Designing a nanobody against an S24 family peptidase

A binder at this site has to satisfy two kinds of chemistry at once. Exposed backbone along a strand and a loop offers hydrogen bonds, while aromatic and aliphatic side chains offer surface to bury. Charges of both signs lie close by, and any polar group that gives up its water needs a new partner. The target is an S24 family peptidase, or possibly one domain of it, from an unclassified Paenibacillus.

Target sequence: MPCNSPFLKILYQIISSWRRNMGKFSYRATDNSMSGDRIYIGDVLIIEETQSYLPNEICAIANQSDISMLEFRRVEETETGHRLKASNIEIKEEIREHVIIVGRVVMAYRTP

Starting nanobody, a VHH of 126 residues: QVQLQESGGGLVMTGGSLRLSCAVSGRGVVIQLMAWFRQAPGKEREFVSGMNLQDGTTYSADSVKDRFTISRDKTKNTVYLQMNSLKPEDTAVYYCAASNWFDDDGIDDEDIYNYWGQGTQVTVSS

A model of the two together, with the target as the first chain:
């Protein structure tokens, strides 16, 4: 449902164009795991599809229990798996042997 | 890769019921919208019913909204279309479609869907 604001209509058109170009998708954030990057519940994230990552990127990680849900973490490779870091200080980093990266966050915006 | 497999189509008499299934498979799947479209011979493909998988909201075309129900089984990654009170004009190939895009504002627009099944034939006879 597009907003009545002219700015939000223009932004929606740009985002729709990215959808049509393939290789990007949008996701509404369901938690505050990346609040240190000012990403909060309800924000719209634009995600570039990729399985590669760099340590400073916010990665979208597939959820094995629910195909409609993602986790968001910075990811570093380790000898035994992957170090997953949230920017929310209340979320401890963890080492996870296997992760499935589906993309990286390239933009975030908040709808009113 | 994401793959969609429809099943449940067939021949049914007017007034009958069918349930279509669409199973999602693949590695690294992220799917936020799923929908059913149909195409009758000589006609444009049209939206039938859709669902936002994040919040469970459903949408249906006016022509079917009181007869068809879309639902989901998370444990099987499967979406269903329950079709009741079938009419000859419901005869079509039914396609399952899926999108990794969250915004359901254009859920009836086939251009937002990234993945499509091969279709299943539904034939409603007098």
């Amino acid at each position: 449902m597009p907003c009545n604001s002219p700015f939000l209509k223009i932004l929606y058109q740009i985002i729709s164009s990215w959808r049509r170009n393939m290789g990007k998708f949008s996701y509404r954030a369901t938690d505050n795991s990346m609040s240190g990057d000012r990403i909060y519940i309800g924000d719209v994230l634009i995600i570039e599809e990729t399985q590669s990552y760099l340590p400073n990127e916010i990665c979208a990680i597939a959820n094995q229990s629910d195909i409609s849900m993602l986790e968001f973490r910075r990811v570093e490779e380790t000898e035994t798996g992957h170090r997953l870091k949230a920017s929310n200080i209340e979320i401890k980093e963890e080492i996870r042997e296997h992760v499935i990266i589906v993309g990286r966050v390239v933009m975030a915006y908040r709808t009113p | 890769q994401v793959q969609l497999q429809e099943s449940g189509g067939g021949l049914v008499m007017t007034g009958g019921s069918l349930r279509l299934s669409c199973a999602v498979s693949g590695r690294g799947v992220v799917i936020q919208l799923m929908a059913w479209f149909r195409q009758a011979p000589g006609k444009e493909r049209e939206f039938v019913s859709g669902m936002n998988l994040q919040d469970g909201t459903t949408y249906s075309a006016d022509s079917v909204k009181d007869r068809f129900t879309i639902s989901r089984d998370k444990t099987k990654n499967t979406v269903y279309l329950q079709m009741n009170s079938l009419k000859p004009e419901d005869t079509a190939v039914y396609y399952c479609a899926a999108s990794n895009w969250f915004d359901d504002d254009g859920i009836d627009d086939e251009d937002i869907y990234n993945y499509w099944g091969q279709g299943t034939q539904v034939t409603v006879s007098s």

Each reported effect rests on a predicted interface, so structures and outcomes alike are computed rather than measured. Numbering runs sequentially along each chain and follows no antibody scheme.

At the start, the binder's CDR3 lies against the target strand running from F25 to R28. CDR1 touches that strand too and, along with CDR2 and the framework, meets the target's D66 to S68 loop. Each round mutates the parent, meaning the best design so far, and all mutations are in the binder.

Round 1. Carrying N100A+F102L, the binder is predicted to bind less well than the parent. In CDR3, N100 rests on target F25 and hydrogen-bonds to target E49, whereas alanine only grazes the strand. Leucine at 102 keeps a backbone hydrogen bond to target S26 but loses the ring's packing against target S26, Y27, R28 and V44. Both side chains shrink, and either could account for the loss.

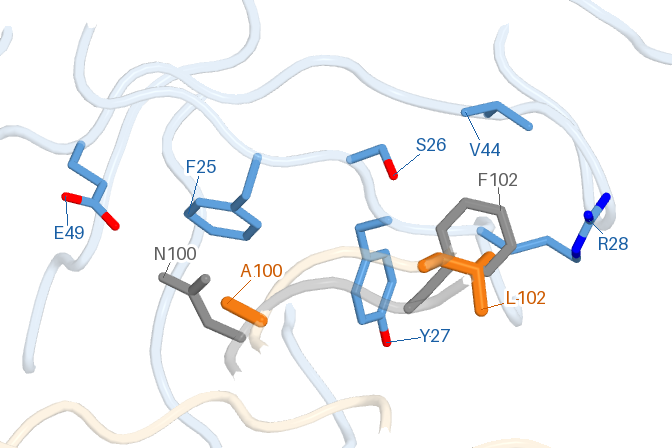
N100A+F102L near target F25, S26, Y27, R28, V44 and E49, with old side chains gray, new ones orange and target residues blue. Here and below, any dashes link polar atoms that lie close in one sampled model; the discussion ignores those that don't recur across predictions.

Round 2. N100D likely makes a looser binder than the parent. Aspartate gains a salt bridge to target R20, but it gives up the contact with target F25 and brings a negative charge close to target E49. The two side chains are almost the same shape, so the probable cause is the exchange of a hydrogen-bond donor for a group that repels the glutamate.

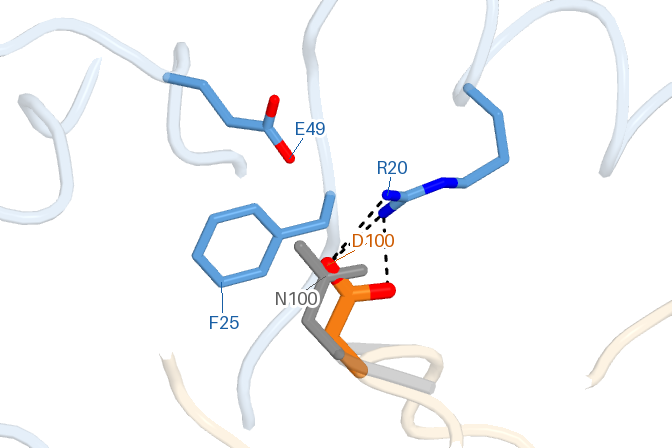
N100D with target R20, F25 and E49.

Round 3. Q54I+W101Y is predicted to reduce affinity sharply. In CDR2, Q54 hydrogen-bonds to the backbone of target R28; isoleucine has no polar side chain and settles against target S68. In CDR3, tryptophan covers target I15, R19, F25 and S26, while tyrosine lies against target R19 and R20. Both positions lose their hold on the strand, and their effects cannot be separated.

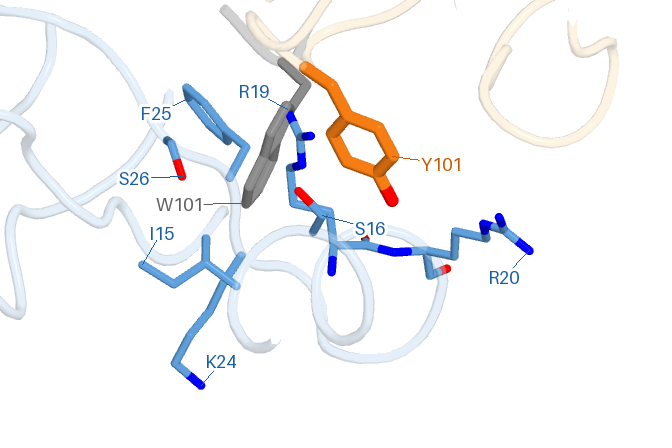
W101Y among target I15, R19, R20, F25 and S26.

Round 4. The G28H+N100R+D105G form is computed to perform worse than the parent. Histidine in CDR1 hydrogen-bonds to target Q51 and packs against target I100, which glycine only brushes. Arginine keeps the contact with target F25 and forms a salt bridge to target E49. Glycine at 105 drops faint contacts with target M1 and Y12, and binder R27 leaves target I100. The new contacts look attractive and do not explain the decline.

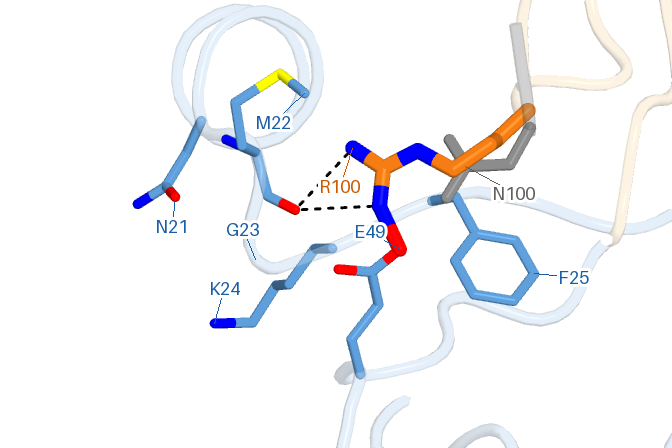
N100R beside target K24, F25 and E49.

Round 5. With I112L, the binder is expected to hold the target more tightly. Both isomers pack against target R19 from CDR3. Elsewhere, binder D109 gains a salt bridge to that arginine, while binder F102 loses contact with target Y27 and V44. Moving the side-chain branch may let the loop settle differently, although the contacts give a mixed picture. I112L joins the parent.

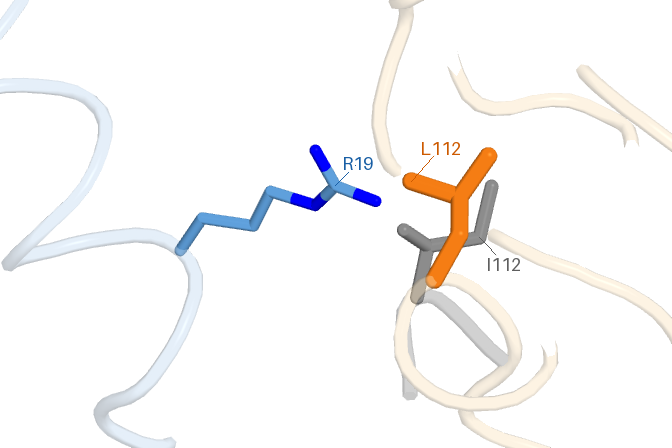
I112L next to target R19.

Round 6. The G28S+L112I variant is likely to bind far less avidly than the parent. Serine, like glycine, makes only glancing contact with target I100 and V102. Isoleucine at 112 now meets target R19 through a backbone hydrogen bond, and binder R27 and V29 lose their packing on target I100 and I67, respectively. Undoing the previous gain presumably contributes, and serine may also disturb CDR1.

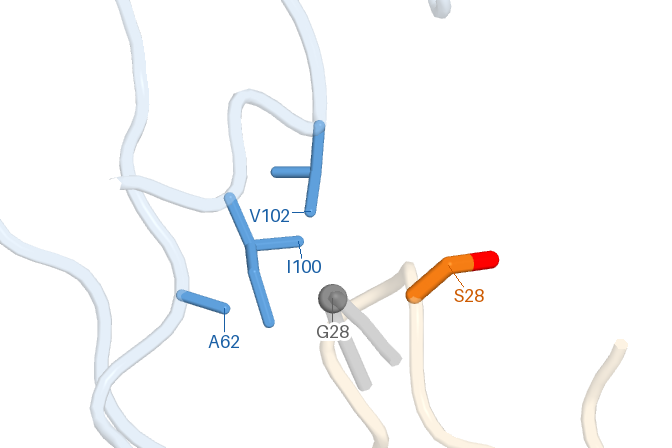
G28S near target A62, I100 and V102.

Round 7. Carrying V30T+W101F, the binder is greatly impaired in predicted binding. In CDR1, threonine puts a hydroxyl in place of a valine methyl, keeping target L70 but losing target F25. Phenylalanine at 101 retains only target F25 from the tryptophan's broad footprint and lacks its hydrogen bond to target S26. Binder F102 also loses its backbone pairing with that serine. Weaker attachment to the strand is a plausible cause, with either mutation contributing.

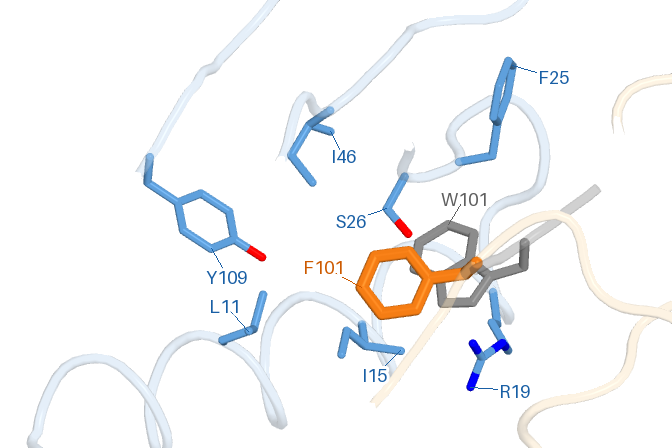
W101F with target I15, R19, F25 and S26.

Round 8. N52T+W101E likely gives a tighter binder than the parent. Position 52 in CDR2 has no lasting target contact with either residue. Glutamate at 101 surrenders most of the tryptophan's packing but hydrogen-bonds to both the backbone and the side chain of target S26, and binder D55 gains a salt bridge to target R28. Well-placed polar bonds may be worth more here than bulk, though this round does not isolate the glutamate. Both mutations are carried forward.

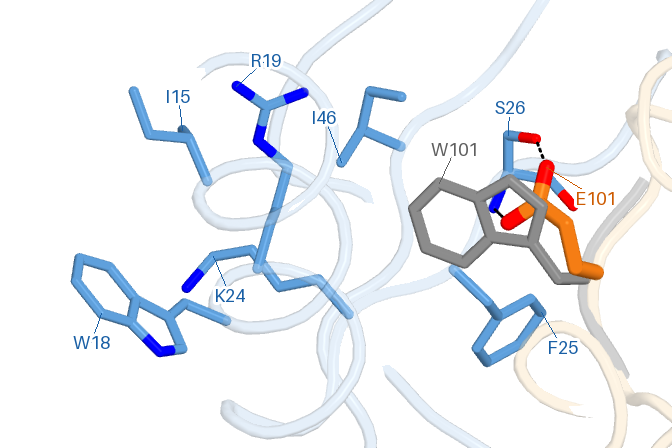
W101E with target I15, W18, R19, K24, F25 and S26.

Round 9. D103L is predicted to preserve affinity. Leucine in CDR3 packs against target S26, which aspartate only skims, and binder F102 gains contact with the same serine. The extra packing brings no clear benefit, suggesting that this position matters little in this parent. D103 stays.

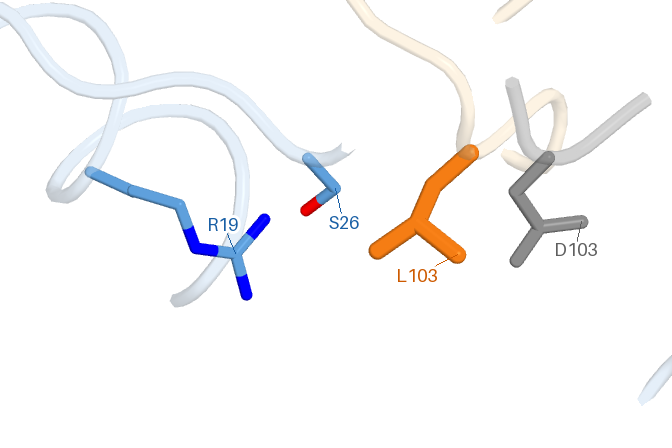
D103L near target R19 and S26.

Round 10. The L53R form is computed to perform far worse than the parent. Leucine in CDR2 rests against target S68, but the arginine variant cannot be placed reliably on the target, so its contacts are unknown. A long, charged side chain may be hard to accommodate against this loop.

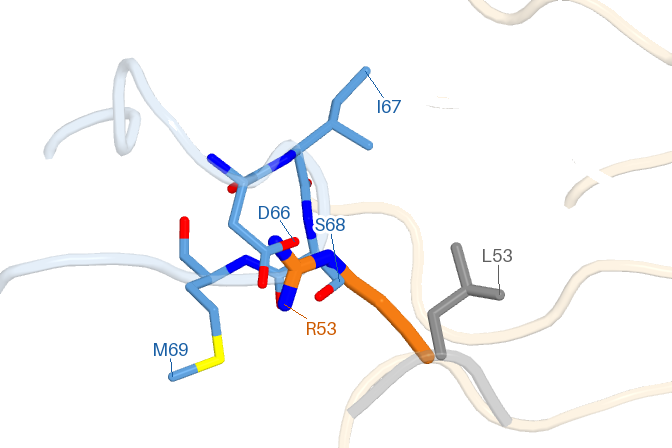
L53R beside target D66, I67, S68 and M69, with the variant laid onto the earlier design's pose.

Round 11. With G28H+D55E+Y115F, the binder is expected to grip the target more tightly. Histidine packs against target Q51 and I100 and hydrogen-bonds to the backbone of target I101, filling space that glycine leaves open. Glutamate at 55 loses the salt bridge to target R28, and position 115 in CDR3 makes no steady contact before or after. Binder Q54 gains a hydrogen bond to the backbone of target S68. Histidine is the most evident contributor, but it is not isolated, and it also appeared in the weaker variant of round 4. All three mutations enter the parent.

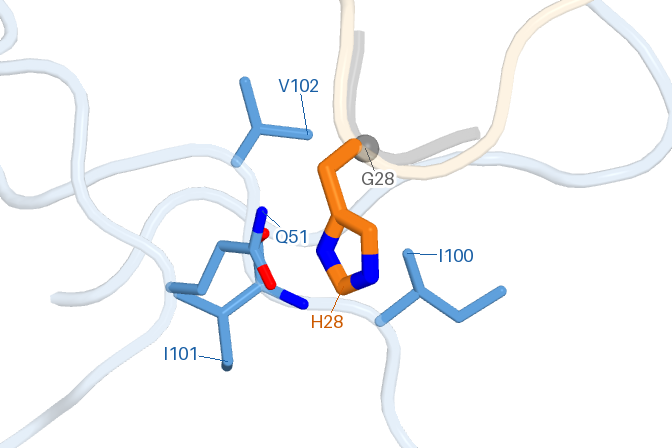
G28H with target Q51, I100, I101 and V102.

Round 12. The H28L+N100R variant is likely to bind much less avidly than the parent. Leucine keeps the packing on target I100 but loses target Q51 and the hydrogen bond to target I101. Binder R27, V29 and V30 each lose a contact as well. Arginine again forms a salt bridge to target E49, and again the variant falls behind. That pattern casts suspicion on arginine, although the loosened CDR1 could also be responsible here.

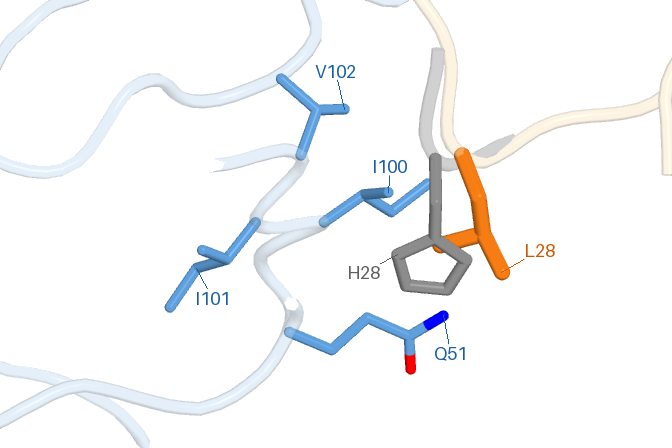
H28L with target Q51, I100, I101 and V102.

Round 13. Carrying I31W+N100W, the binder is severely impaired in predicted binding. In the parent, I31 in CDR1 packs on target I67 and pairs with it backbone to backbone, while N100 sits between target F25 and E49. The variant has no dependable modelled position on the target. Crowding by one or both large rings is a reasonable guess.

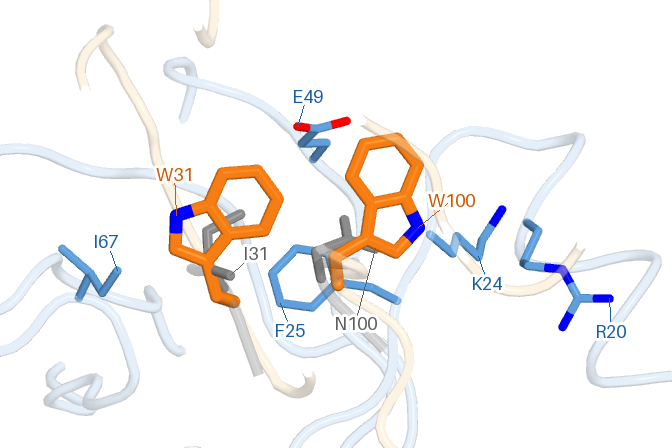
I31W+N100W near target R20, F25, E49 and I67.

Round 14. L53I+D103K+D105Y likely yields a much looser binder than the parent. Isoleucine still touches target S68. In this parent D103 packs on and hydrogen-bonds to target Y12, on a helix, whereas lysine hardly reaches it. Tyrosine at 105 loses slight contacts with target K9 and Y12, and binder N77 and F102 lose contacts on the target's loop and strand, respectively. Removing two negative charges near target K9 may hurt, but the new branching at 53 could too.

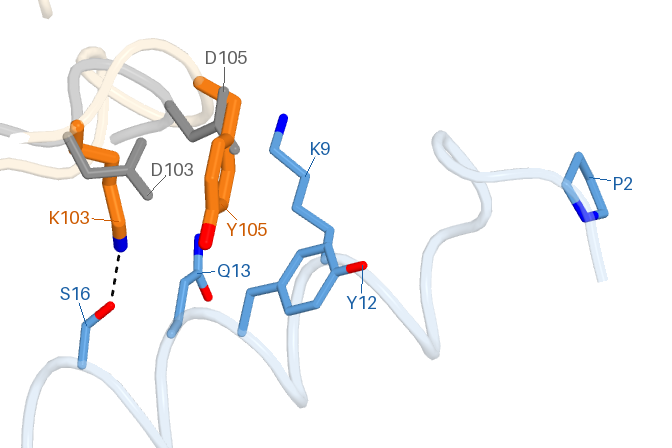
D103K+D105Y near target K9, Y12, Q13 and S16.

Round 15. L53K+N100G+G106A is predicted to reduce affinity greatly. Lysine replaces the leucine that touches target S68, and glycine removes the side chain that meets target F25 and E49. G106 in CDR3 has no steady contact to lose. The variant's placement is too uncertain to read contacts from. The result echoes the positive charge at 53 in round 10, without singling it out.

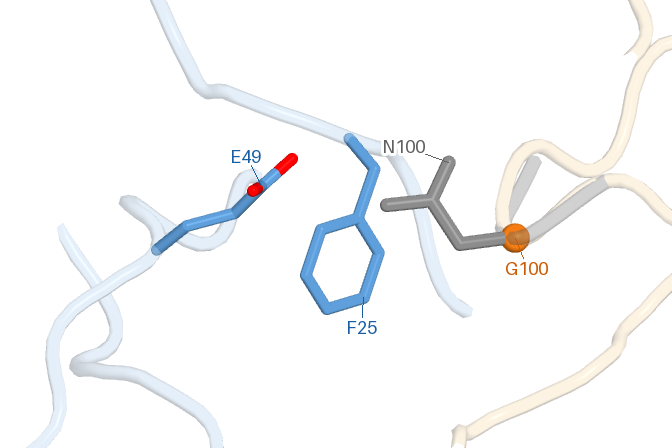
N100G beside target F25 and E49, with the variant laid onto the earlier design's pose.

Round 16. The E101W form is computed to perform far worse than the parent. Tryptophan recovers its packing on target I15, R19 and F25, but the glutamate's hydrogen bonds to target S26 disappear, and framework V24 leaves target I67. This single reversion isolates position 101, which round 8 could not. In this parent, bonding to the strand appears more valuable than covering a larger surface.

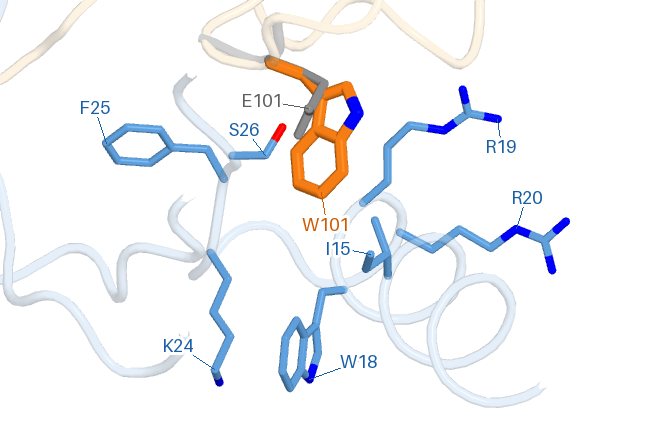
E101W with target I15, R19, F25 and S26.

Round 17. With H28I+E101Y+F102D, the binder is expected to hold the target more loosely. Isoleucine touches target I67 in place of the histidine's partners. Tyrosine trades the hydrogen bonds to target S26 for one to target E49 and packing on target R20 and F25. Aspartate at 102 hydrogen-bonds to target S26 but abandons target Y27, R28 and V44. These new bonds, and a salt bridge from binder D103 to target R20, seem not to repay what is lost.

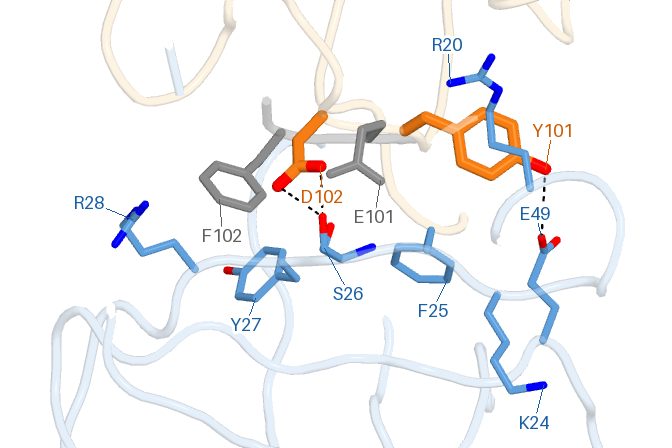
E101Y+F102D with target R20, F25, S26, Y27, R28 and E49.

Round 18. The R27Q+Q54M+E101I variant is likely to bind far less avidly than the parent. Glutamine at 27 in CDR1 keeps the contact with target I100. Methionine packs on target Y27, T30 and M69, but loses the hydrogen bonds that Q54 makes to target Y27 and the backbone of target S68. Isoleucine at 101 gives up target S26 and scarcely meets target F25. Stripping polar bonds from two positions probably matters, and round 16 makes 101 a strong suspect.

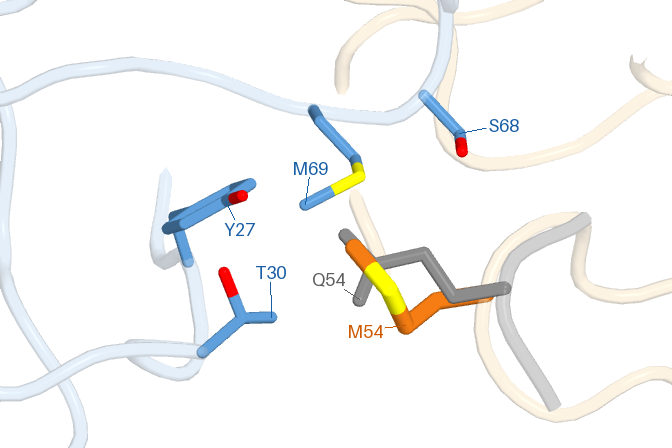
Q54M with target Y27, T30, S68 and M69.

Round 19. Carrying V30S+I31L+F102L, the binder is heavily impaired in predicted binding. Serine loses target F25, as threonine did in round 7. Leucine at 31 keeps the backbone pairing with target I67 but no longer packs against it, while leucine at 102 retains the phenylalanine's partners. Binder H28 also lets go of target Q51, I100 and I101. The lost contacts cluster in CDR1, suggesting that this loop fits less well, though no one mutation can be blamed.

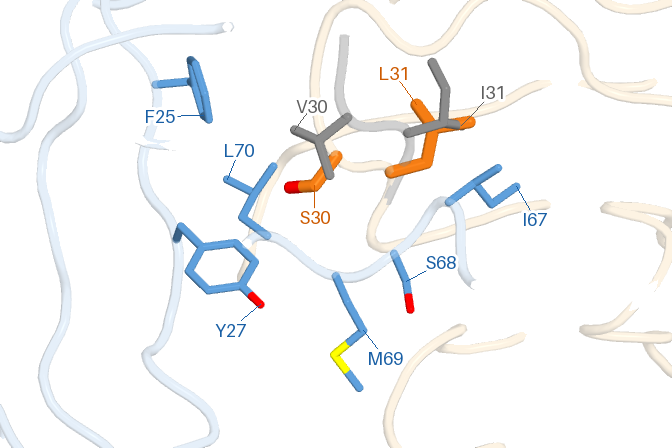
V30S+I31L with target F25, Y27, I67, S68 and L70.

The best design overall is the one from round 11, which carries G28H+N52T+D55E+W101E+I112L+Y115F. It is predicted to bind far better than the starting nanobody, and its interface is modelled with confidence.

Final sequence: QVQLQESGGGLVMTGGSLRLSCAVSGRHVVIQLMAWFRQAPGKEREFVSGMTLQEGTTYSADSVKDRFTISRDKTKNTVYLQMNSLKPEDTAVYYCAASNEFDDDGIDDEDLYNFWGQGTQVTVSS

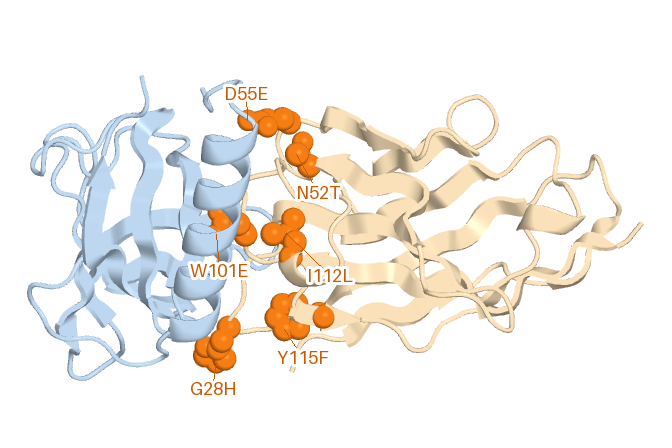
The whole final complex, with the target pale blue, the binder pale orange and side chains that differ from the start as orange spheres.

The predictions favor a binder that holds both the target's F25 to R28 strand and its D66 to S68 loop. Single mutations give the firmest guidance. Binder position 101 prefers glutamate, hydrogen-bonded to target S26, over tryptophan. Position 100 prefers neutral asparagine over aspartate beside target E49. Leucine does better than arginine at 53, against target S68, and better than isoleucine at 112.

Combined mutations support the rest more tentatively. In the binder, the predictions favor hydrophobic V30 against target F25 and L70, branched I31 against target I67, and aromatic F102 across target Y27, R28 and V44. They also favor polar side chains that reach target backbone, with binder H28 bonding to target I101 and binder Q54 to target S68. Binder Q32, R72 and N77 contact the strand or loop as well, but their importance is untested.

The changes to avoid, on these predictions, are positive charge at binder position 53, charge or a marked change of size at 100, polar replacements at 30, and aromatic or aliphatic replacements for the glutamate at 101. An added salt bridge or a wider patch of packing is not enough to expect tighter binding, especially when it costs an existing hydrogen bond to the target.